Client: My target is the phosphocarrier protein HPr from Bacillota, and my binder is a nanobody.

Target sequence: MIEKGYTLTNPQGLHARPASLLVQAATQSKSAVTLIKNGNEYNLKSILGVLSVGAQKGDILVIRIDGPDELETENKIQALFAGNFGE

Starting nanobody: QVQLVESGGGMVQPGGSLRLSCAASGFTVSSYVMSWVRRAPGKGPEWVSVITPEEGDTSYADSVEGRFTISRDNAKNTLYLQMNSLKPEDTALYYCARGAFTPSYKGHYWGQGTQVTVSS

Co-folded model of the target and the binder:
């Protein structure tokens, strides 16, 4: 099980484009992938779930990955945050 | 052997201040998401605050924003919660936790808690 925290730096927050990139990475995973914000859980494999987070610039997002390919999945997600989702 | 030991709780009048400490062993505090969580009488656990690894960015529950401050001392491997302008509603058992708090996640590492009682 891997759990890493990220501060969202995208000026428009976790809108449709970064949300779809996260979901794409998560759905390729065989692991459970959960986004946690302020004590609430959101399924990262659901685009409606991710959009419902309402995450804005400066929000702290914790990503929990639990499964057989958790390391590989974390590497993909970390790269998305590191590149600000190409924004 | 991950261990978390909370201290610094006590009885205080409304408007008072307390500083809670969480001594950690078996891991480096600055390398993990760390949280404060509280459990009021007759209620389930409530998330209070979180601090990120390395950069130390912080976030707070609406009910404590502006009154509580999470921090850490990496040299002492210790997490803190400075609580100001305390209200009777803040009465609870306070825990530090390694990781993000959620009510449904059973893999948290927790301390035994330290009691804070705010009464007039």
């Amino acid at each position: 099980m891997i759990e890493k925290g990220y501060t969202l730096t995208n000026p428009q927050g976790l809108h449709a484009r970064p949300a779809s990139l996260l979901v794409q990475a998560a759905t390729q995973s065989k692991s459970a992938v959960t986004l946690i914000k302020n004590g609430n859980e959101y399924n990262l494999k659901s685009i409606l779930g991710v959009l419902s987070v309402g995450a804005q610039k400066g929000d702290i997002l914790v990503i929990r990955i639990d499964g057989p390919d958790e390391l590989e999945t974390e590497n993909k997600i970390q790269a998305l945050f590191a590149g600000n989702f190409g924004e | 052997q991950v261990q978390l030991v909370e201290s610094g709780g006590g009885m205080v009048q409304p408007g008072g201040s307390l500083r809670l400490s969480c001594a950690a062993s078996g891991f480096t505090v600055s390398s993990y998401v760390m949280s404060w969580v509280r459990r009021a009488p007759g209620k389930g656990p409530e998330w209070v605050s979180v601090i990120t690894p390395e950069e130390g960015d912080t976030s707070y529950a609406d009910s404590v924003e502006g009154r509580f401050t999470i921090s850490r001392d990496n040299a002492k491997n210790t997490l803190y919660l400075q609580m100001n302008s305390l209200k009777p509603e803040d009465t609870a058992l306070y825990y530090c936790a390694r990781g993000a708090f959620t009510p449904s996640y059973k893999g948290h590492y927790w301390g035994q808690g330290t009691q804070v009682t705010v009464s007039s």

Where does it sit?

Consultant: On the target's strands and an adjoining loop. CDR1 meets target V62, CDR2 reaches T7, N38 and I60, and CDR3 covers E3, I36, G39, E41, V62 and R64. Numbering is sequential along each chain, not an antibody scheme. All structures and outcomes here are computed, with no measurements behind them. Each variant faces the incumbent, the best design so far.

Client: Binder Y105, in CDR3, rests against target R64. Would Y105→D mature affinity?

Consultant: No, predicted affinity stays flat. D105 forms a salt bridge with R64, and binder H108 gains a hydrogen bond to it. These may only offset the lost ring packing.

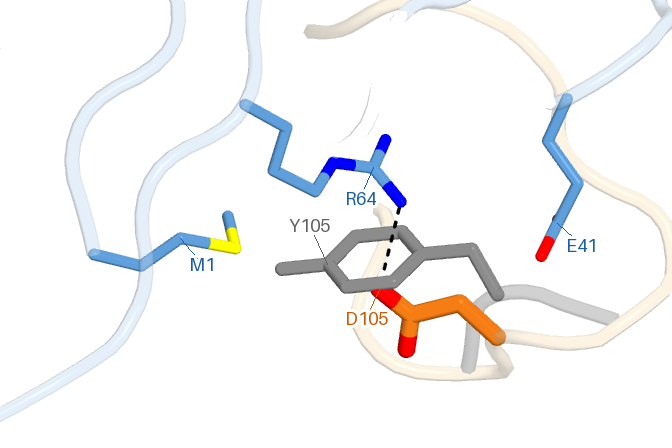
Y105→D near target M1, E41 and R64, with the old side chain gray, the new one orange and target residues blue. Dashes in these pictures mark polar contacts in a single prediction; the text counts only contacts that most of the models share.

Client: CDR3's F101 grazes target I36 and G39. Which binds more tightly, F101→N or the incumbent?

Consultant: The incumbent, by prediction. The variant has no reliable placement. With so little direct contact, the ring may instead support the loop's shape.

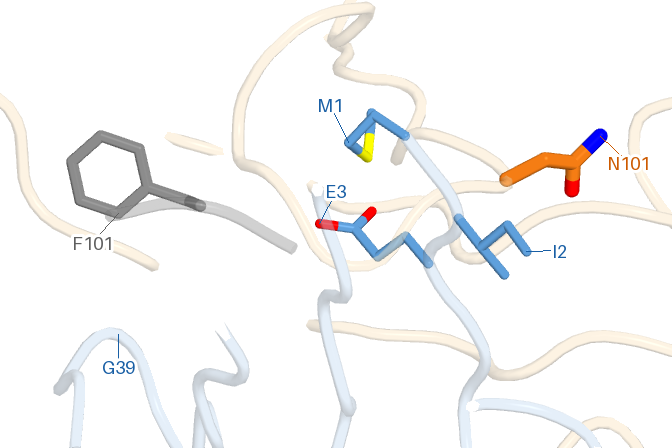
F101→N overlaid on the earlier pose, near target E3 and G39.

Client: CDR1's V33 leans on target V62. Is V33→K predicted to bind more strongly?

Consultant: No, it appears far weaker, with no dependable pose. A long, charged side chain probably suits this nonpolar contact poorly.

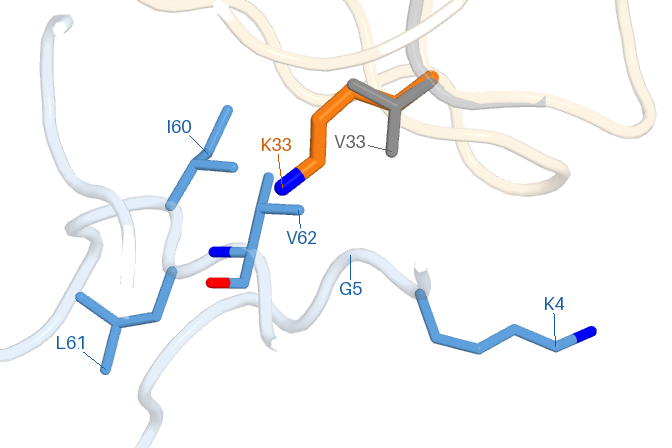
V33→K overlaid on the earlier pose, near target I60 and V62.

Client: CDR3's A100 touches target I36 and V62, while its backbone hydrogen-bonds to E3 and R64. Frankly, is A100→R bad news?

Consultant: Yes, modelled binding suffers badly, and the docking becomes uncertain. Arginine likely cannot fit where a methyl group sits.

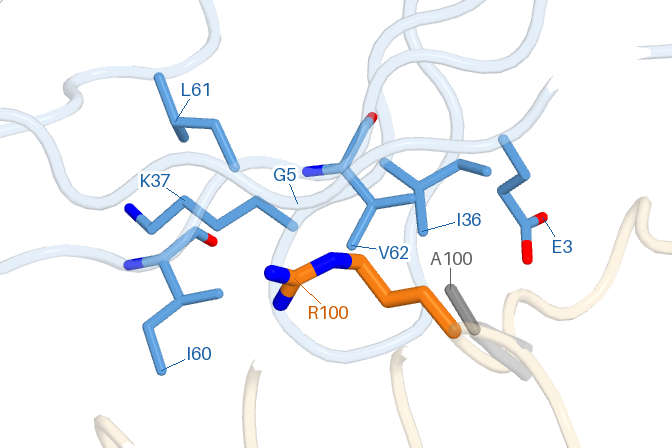
A100→R overlaid on the earlier pose, near target I36 and V62.

Client: CDR3's G99 just brushes target E3. True or false: G99→I would boost affinity.

Consultant: False; computed affinity drops sharply, and no clear pose emerges. The loop may need glycine's small size or backbone freedom.

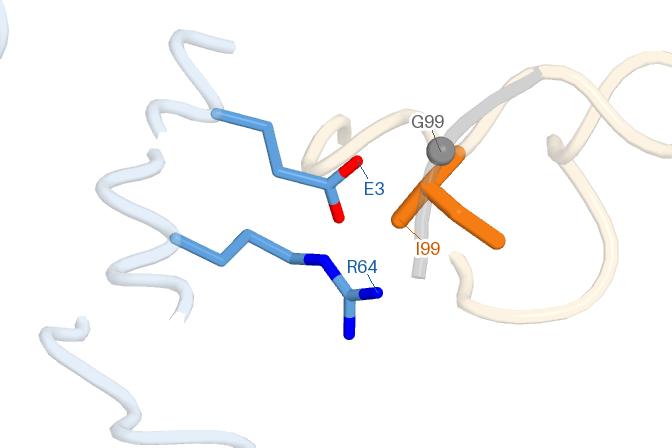
G99→I overlaid on the earlier pose, near target E3 and R64.

Client: CDR3's S104 hydrogen-bonds to target E41. Is S104→N an affinity-maturing substitution?

Consultant: No, predicted affinity is about level. Asparagine holds no steady target contact, suggesting that serine's bond contributes little.

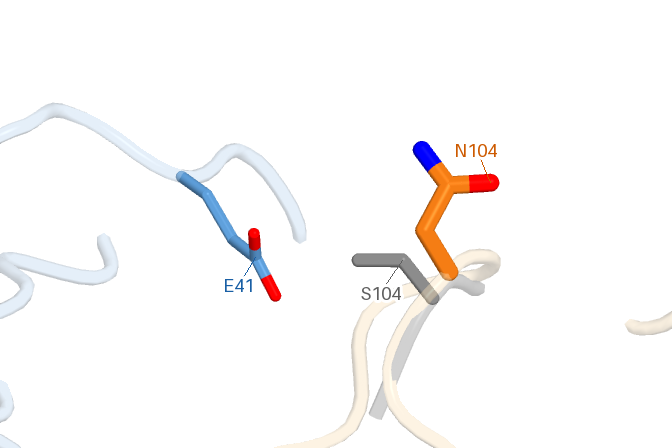
S104→N beside target E41.

Client: CDR2's T52 lies against target I60. Between T52→F and the incumbent, which binds more tightly?

Consultant: The incumbent is expected to. The variant cannot be placed with confidence, perhaps because the ring is too bulky.

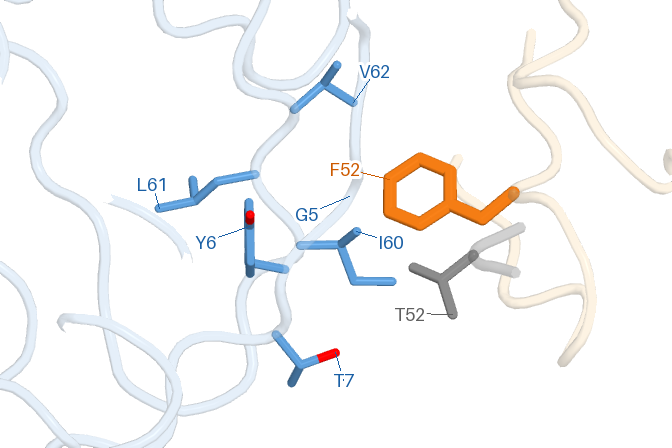
T52→F near target G5, Y6 and I60.

Client: Back to binder Y105, against target R64. Does Y105→F bind more strongly?

Consultant: No, it is predicted to be comparable. Phenylalanine keeps R64 and also touches target M1, so the hydroxyl seems dispensable.

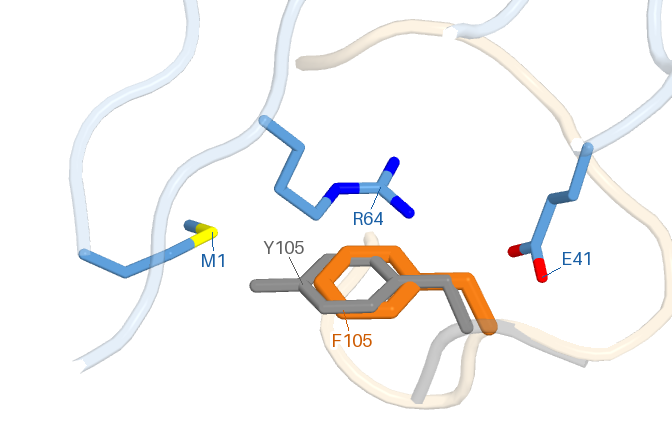
Y105→F near target M1, E41 and R64.

Client: Is Y105→W, enlarging that ring on target R64, bad for binding?

Consultant: No, the prediction is neutral. Tryptophan also meets target M1 and R64, but extra aromatic surface apparently adds little.

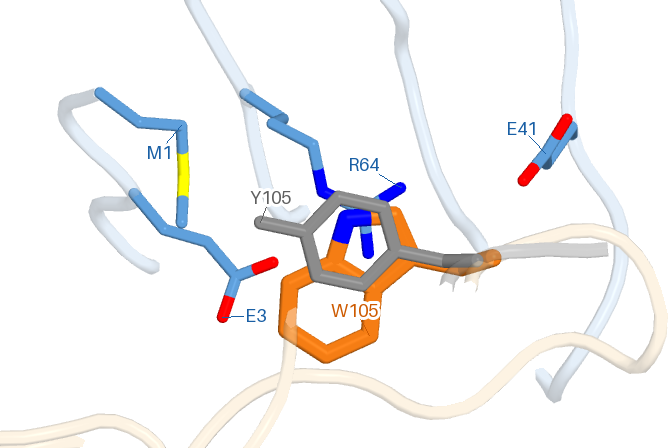
Y105→W near target M1, E3 and R64.

Client: True or false: A100→V, at the binder's contact with target I36 and V62, would raise affinity.

Consultant: False; predicted affinity goes down, leaving the pose unsettled. Even a modest branched side chain seems to crowd this spot.

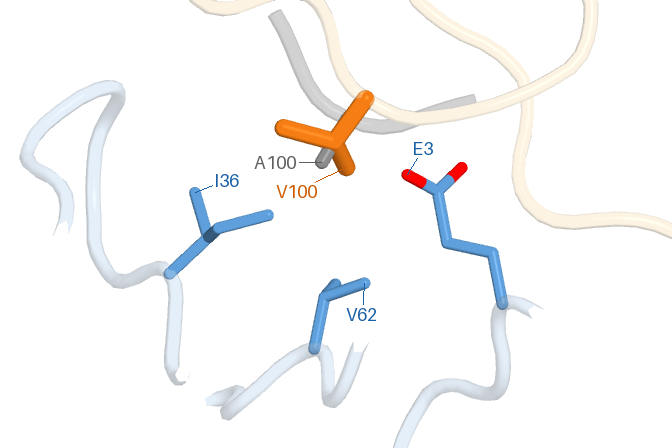
A100→V near target E3, I36 and V62.

Client: Would G99→H, where the binder skims target E3, mature affinity?

Consultant: No, it severely erodes computed affinity, with no trustworthy pose. Two quite different replacements now fare alike, which points to limited room or a backbone constraint.

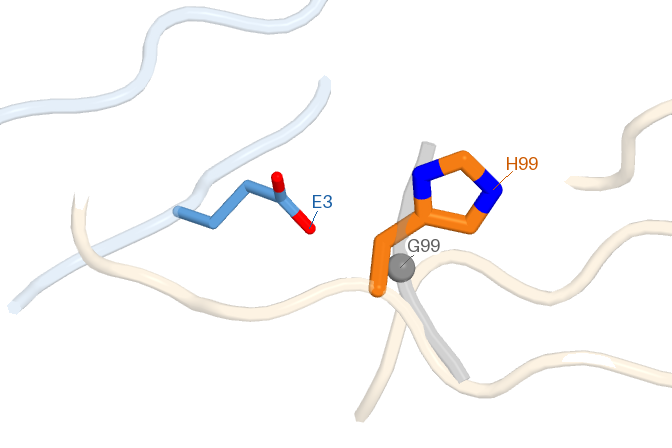
G99→H overlaid on the earlier pose, beside target E3.

Client: Return to binder T52, on target I60. Which binds more tightly, T52→I or the incumbent?

Consultant: The variant, by a wide predicted margin, so it becomes the incumbent. I52 keeps I60 and adds target G5 and Y6. Isoleucine branches like threonine but is larger and nonpolar, probably filling space against the strand without a ring's bulk.

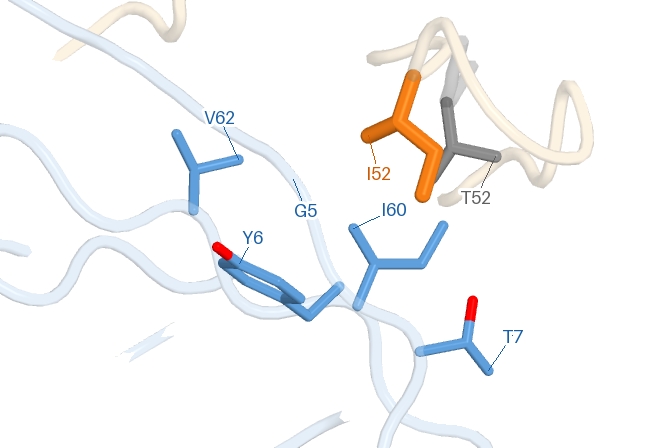
T52→I near target G5, Y6 and I60.

Client: With I52 in place, does F101→T bind more strongly? That binder ring only lightly touches target I36 and G39.

Consultant: No, it is predicted to be much weaker. T101 contacts target I36 and E41 and hydrogen-bonds to R64. Binder Y105 gains hydrogen bonds to target R64 and D66, and binder H108 to target E3. However, binder I52, A100 and T102 lose their respective contacts with target Y6, R64 and I36. This rearrangement again suggests that F101 organizes the loop.

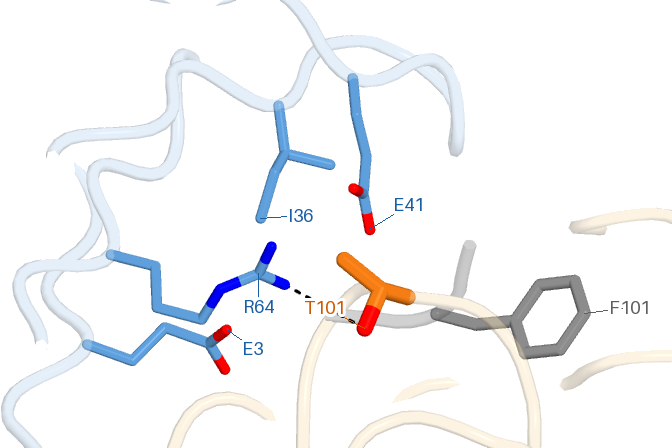
F101→T near target I36, E41 and R64.

Client: Binder I52 covers target G5, Y6 and I60. Is I52→D bad news?

Consultant: Yes, expected binding suffers greatly, and no convincing pose remains. Aspartate likely sacrifices the nonpolar packing while burying an unpaired charge.

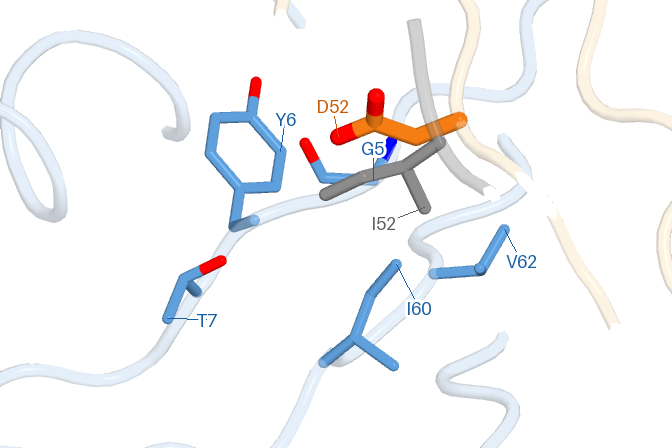
I52→D near target G5, Y6 and I60.

Client: CDR2's P53 has no stable target contact. True or false: P53→D would boost affinity.

Consultant: True, predicted affinity goes up, and the incumbent now carries I52 and D53. The aspartate lies against target K4, forms a salt bridge with it, and hydrogen-bonds to the backbone of target G5. These gains apparently outweigh binder I52 losing touch with target I60.

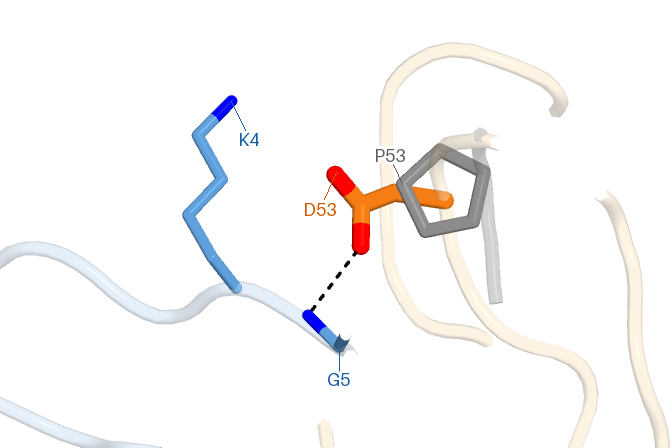
P53→D beside target K4 and G5.

Client: Binder A100 nestles against target I36 and V62. Would A100→M mature affinity?

Consultant: No, modelled affinity erodes steeply. Methionine keeps those contacts and the backbone bonds and adds target N38, while binder Y105 reaches target M1. The contacts don't explain the loss, though crowding would fit all three substitutions here.

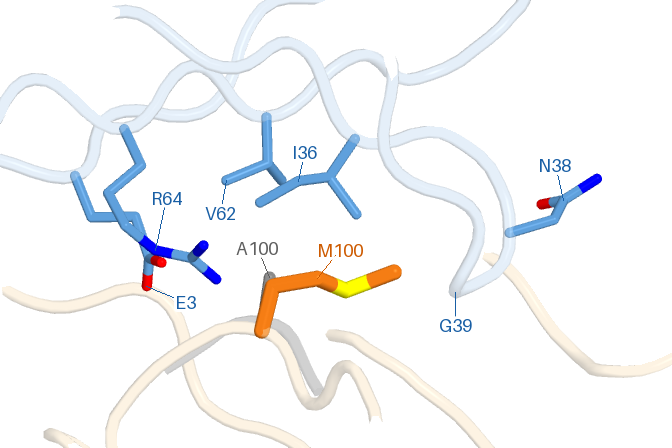
A100→M near target I36, N38 and V62.

Client: Binder D53 engages target K4 and G5. Which holds more tightly, D53→L or the incumbent?

Consultant: The incumbent, by far, in the predictions. Leucine makes no lasting contact, although binder I52 regains target I60. This supports aspartate's polar bonds, rather than simply removing proline, as the source of its benefit.

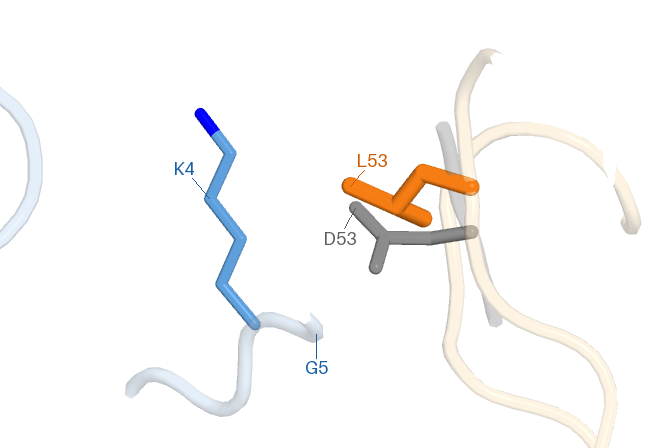
D53→L beside target K4 and G5.

Client: CDR2's D57 hydrogen-bonds to target T7 and touches I60. Is D57→T predicted to bind more strongly?

Consultant: No, it appears weaker. Threonine keeps both interactions, and binder I52 regains target I60, so the contacts leave this unexplained.

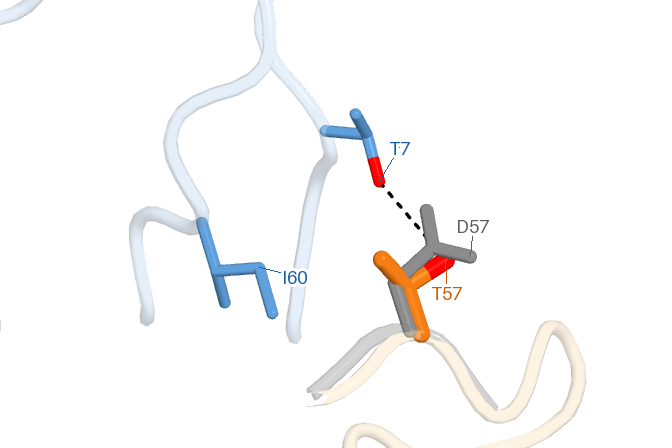
D57→T near target T7 and I60.

Client: Binder S104 still bonds to target E41. On this incumbent, is S104→N bad news?

Consultant: No, the predicted effect is neutral, and the incumbent stays. N104 again lacks a steady contact, while binder T102 picks up target N40. The serine's bond still looks optional.

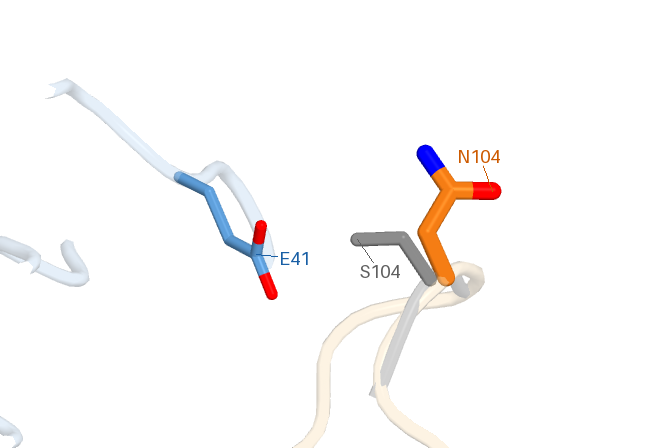
S104→N next to target E41.

Client: Which design is best overall?

Consultant: The one carrying T52→I and P53→D. It has a confidently modelled interface and is predicted to bind far better than the start.

Its sequence: QVQLVESGGGMVQPGGSLRLSCAASGFTVSSYVMSWVRRAPGKGPEWVSVIIDEEGDTSYADSVEGRFTISRDNAKNTLYLQMNSLKPEDTALYYCARGAFTPSYKGHYWGQGTQVTVSS

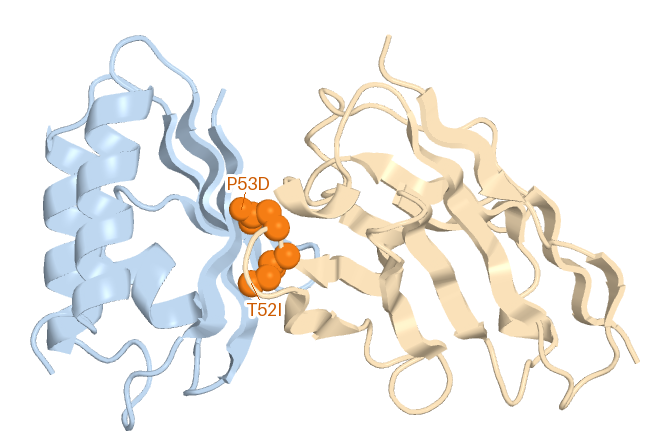
The whole complex, with the target pale blue, the binder pale orange, and the side chains from T52→I and P53→D as orange spheres.

Client: So what does this target want from a binder?

Consultant: In CDR2, the predictions favor a medium, branched nonpolar side chain at 52 against target G5 and Y6, aspartate at 53 for target K4 and the G5 backbone, and aspartate over threonine at 57 by target T7.

They also favor compact nonpolar residues over the target's hydrophobic patch: binder V33 on V62, and binder A100 on I36 and V62, with its backbone bonded to target E3 and R64. Binder G99 and F101 are best kept despite their scant contact, probably for loop shape. Binder W47, S59 and T102 line the region around target N38 and G39, but no variant tests them. Binder positions 104 and 105 tolerate the substitutions tried, without gain.

The predictions argue against lysine at binder position 33, a ring or negative charge at 52, leucine at 53, small polar residues at 101, and added bulk at 99 or 100.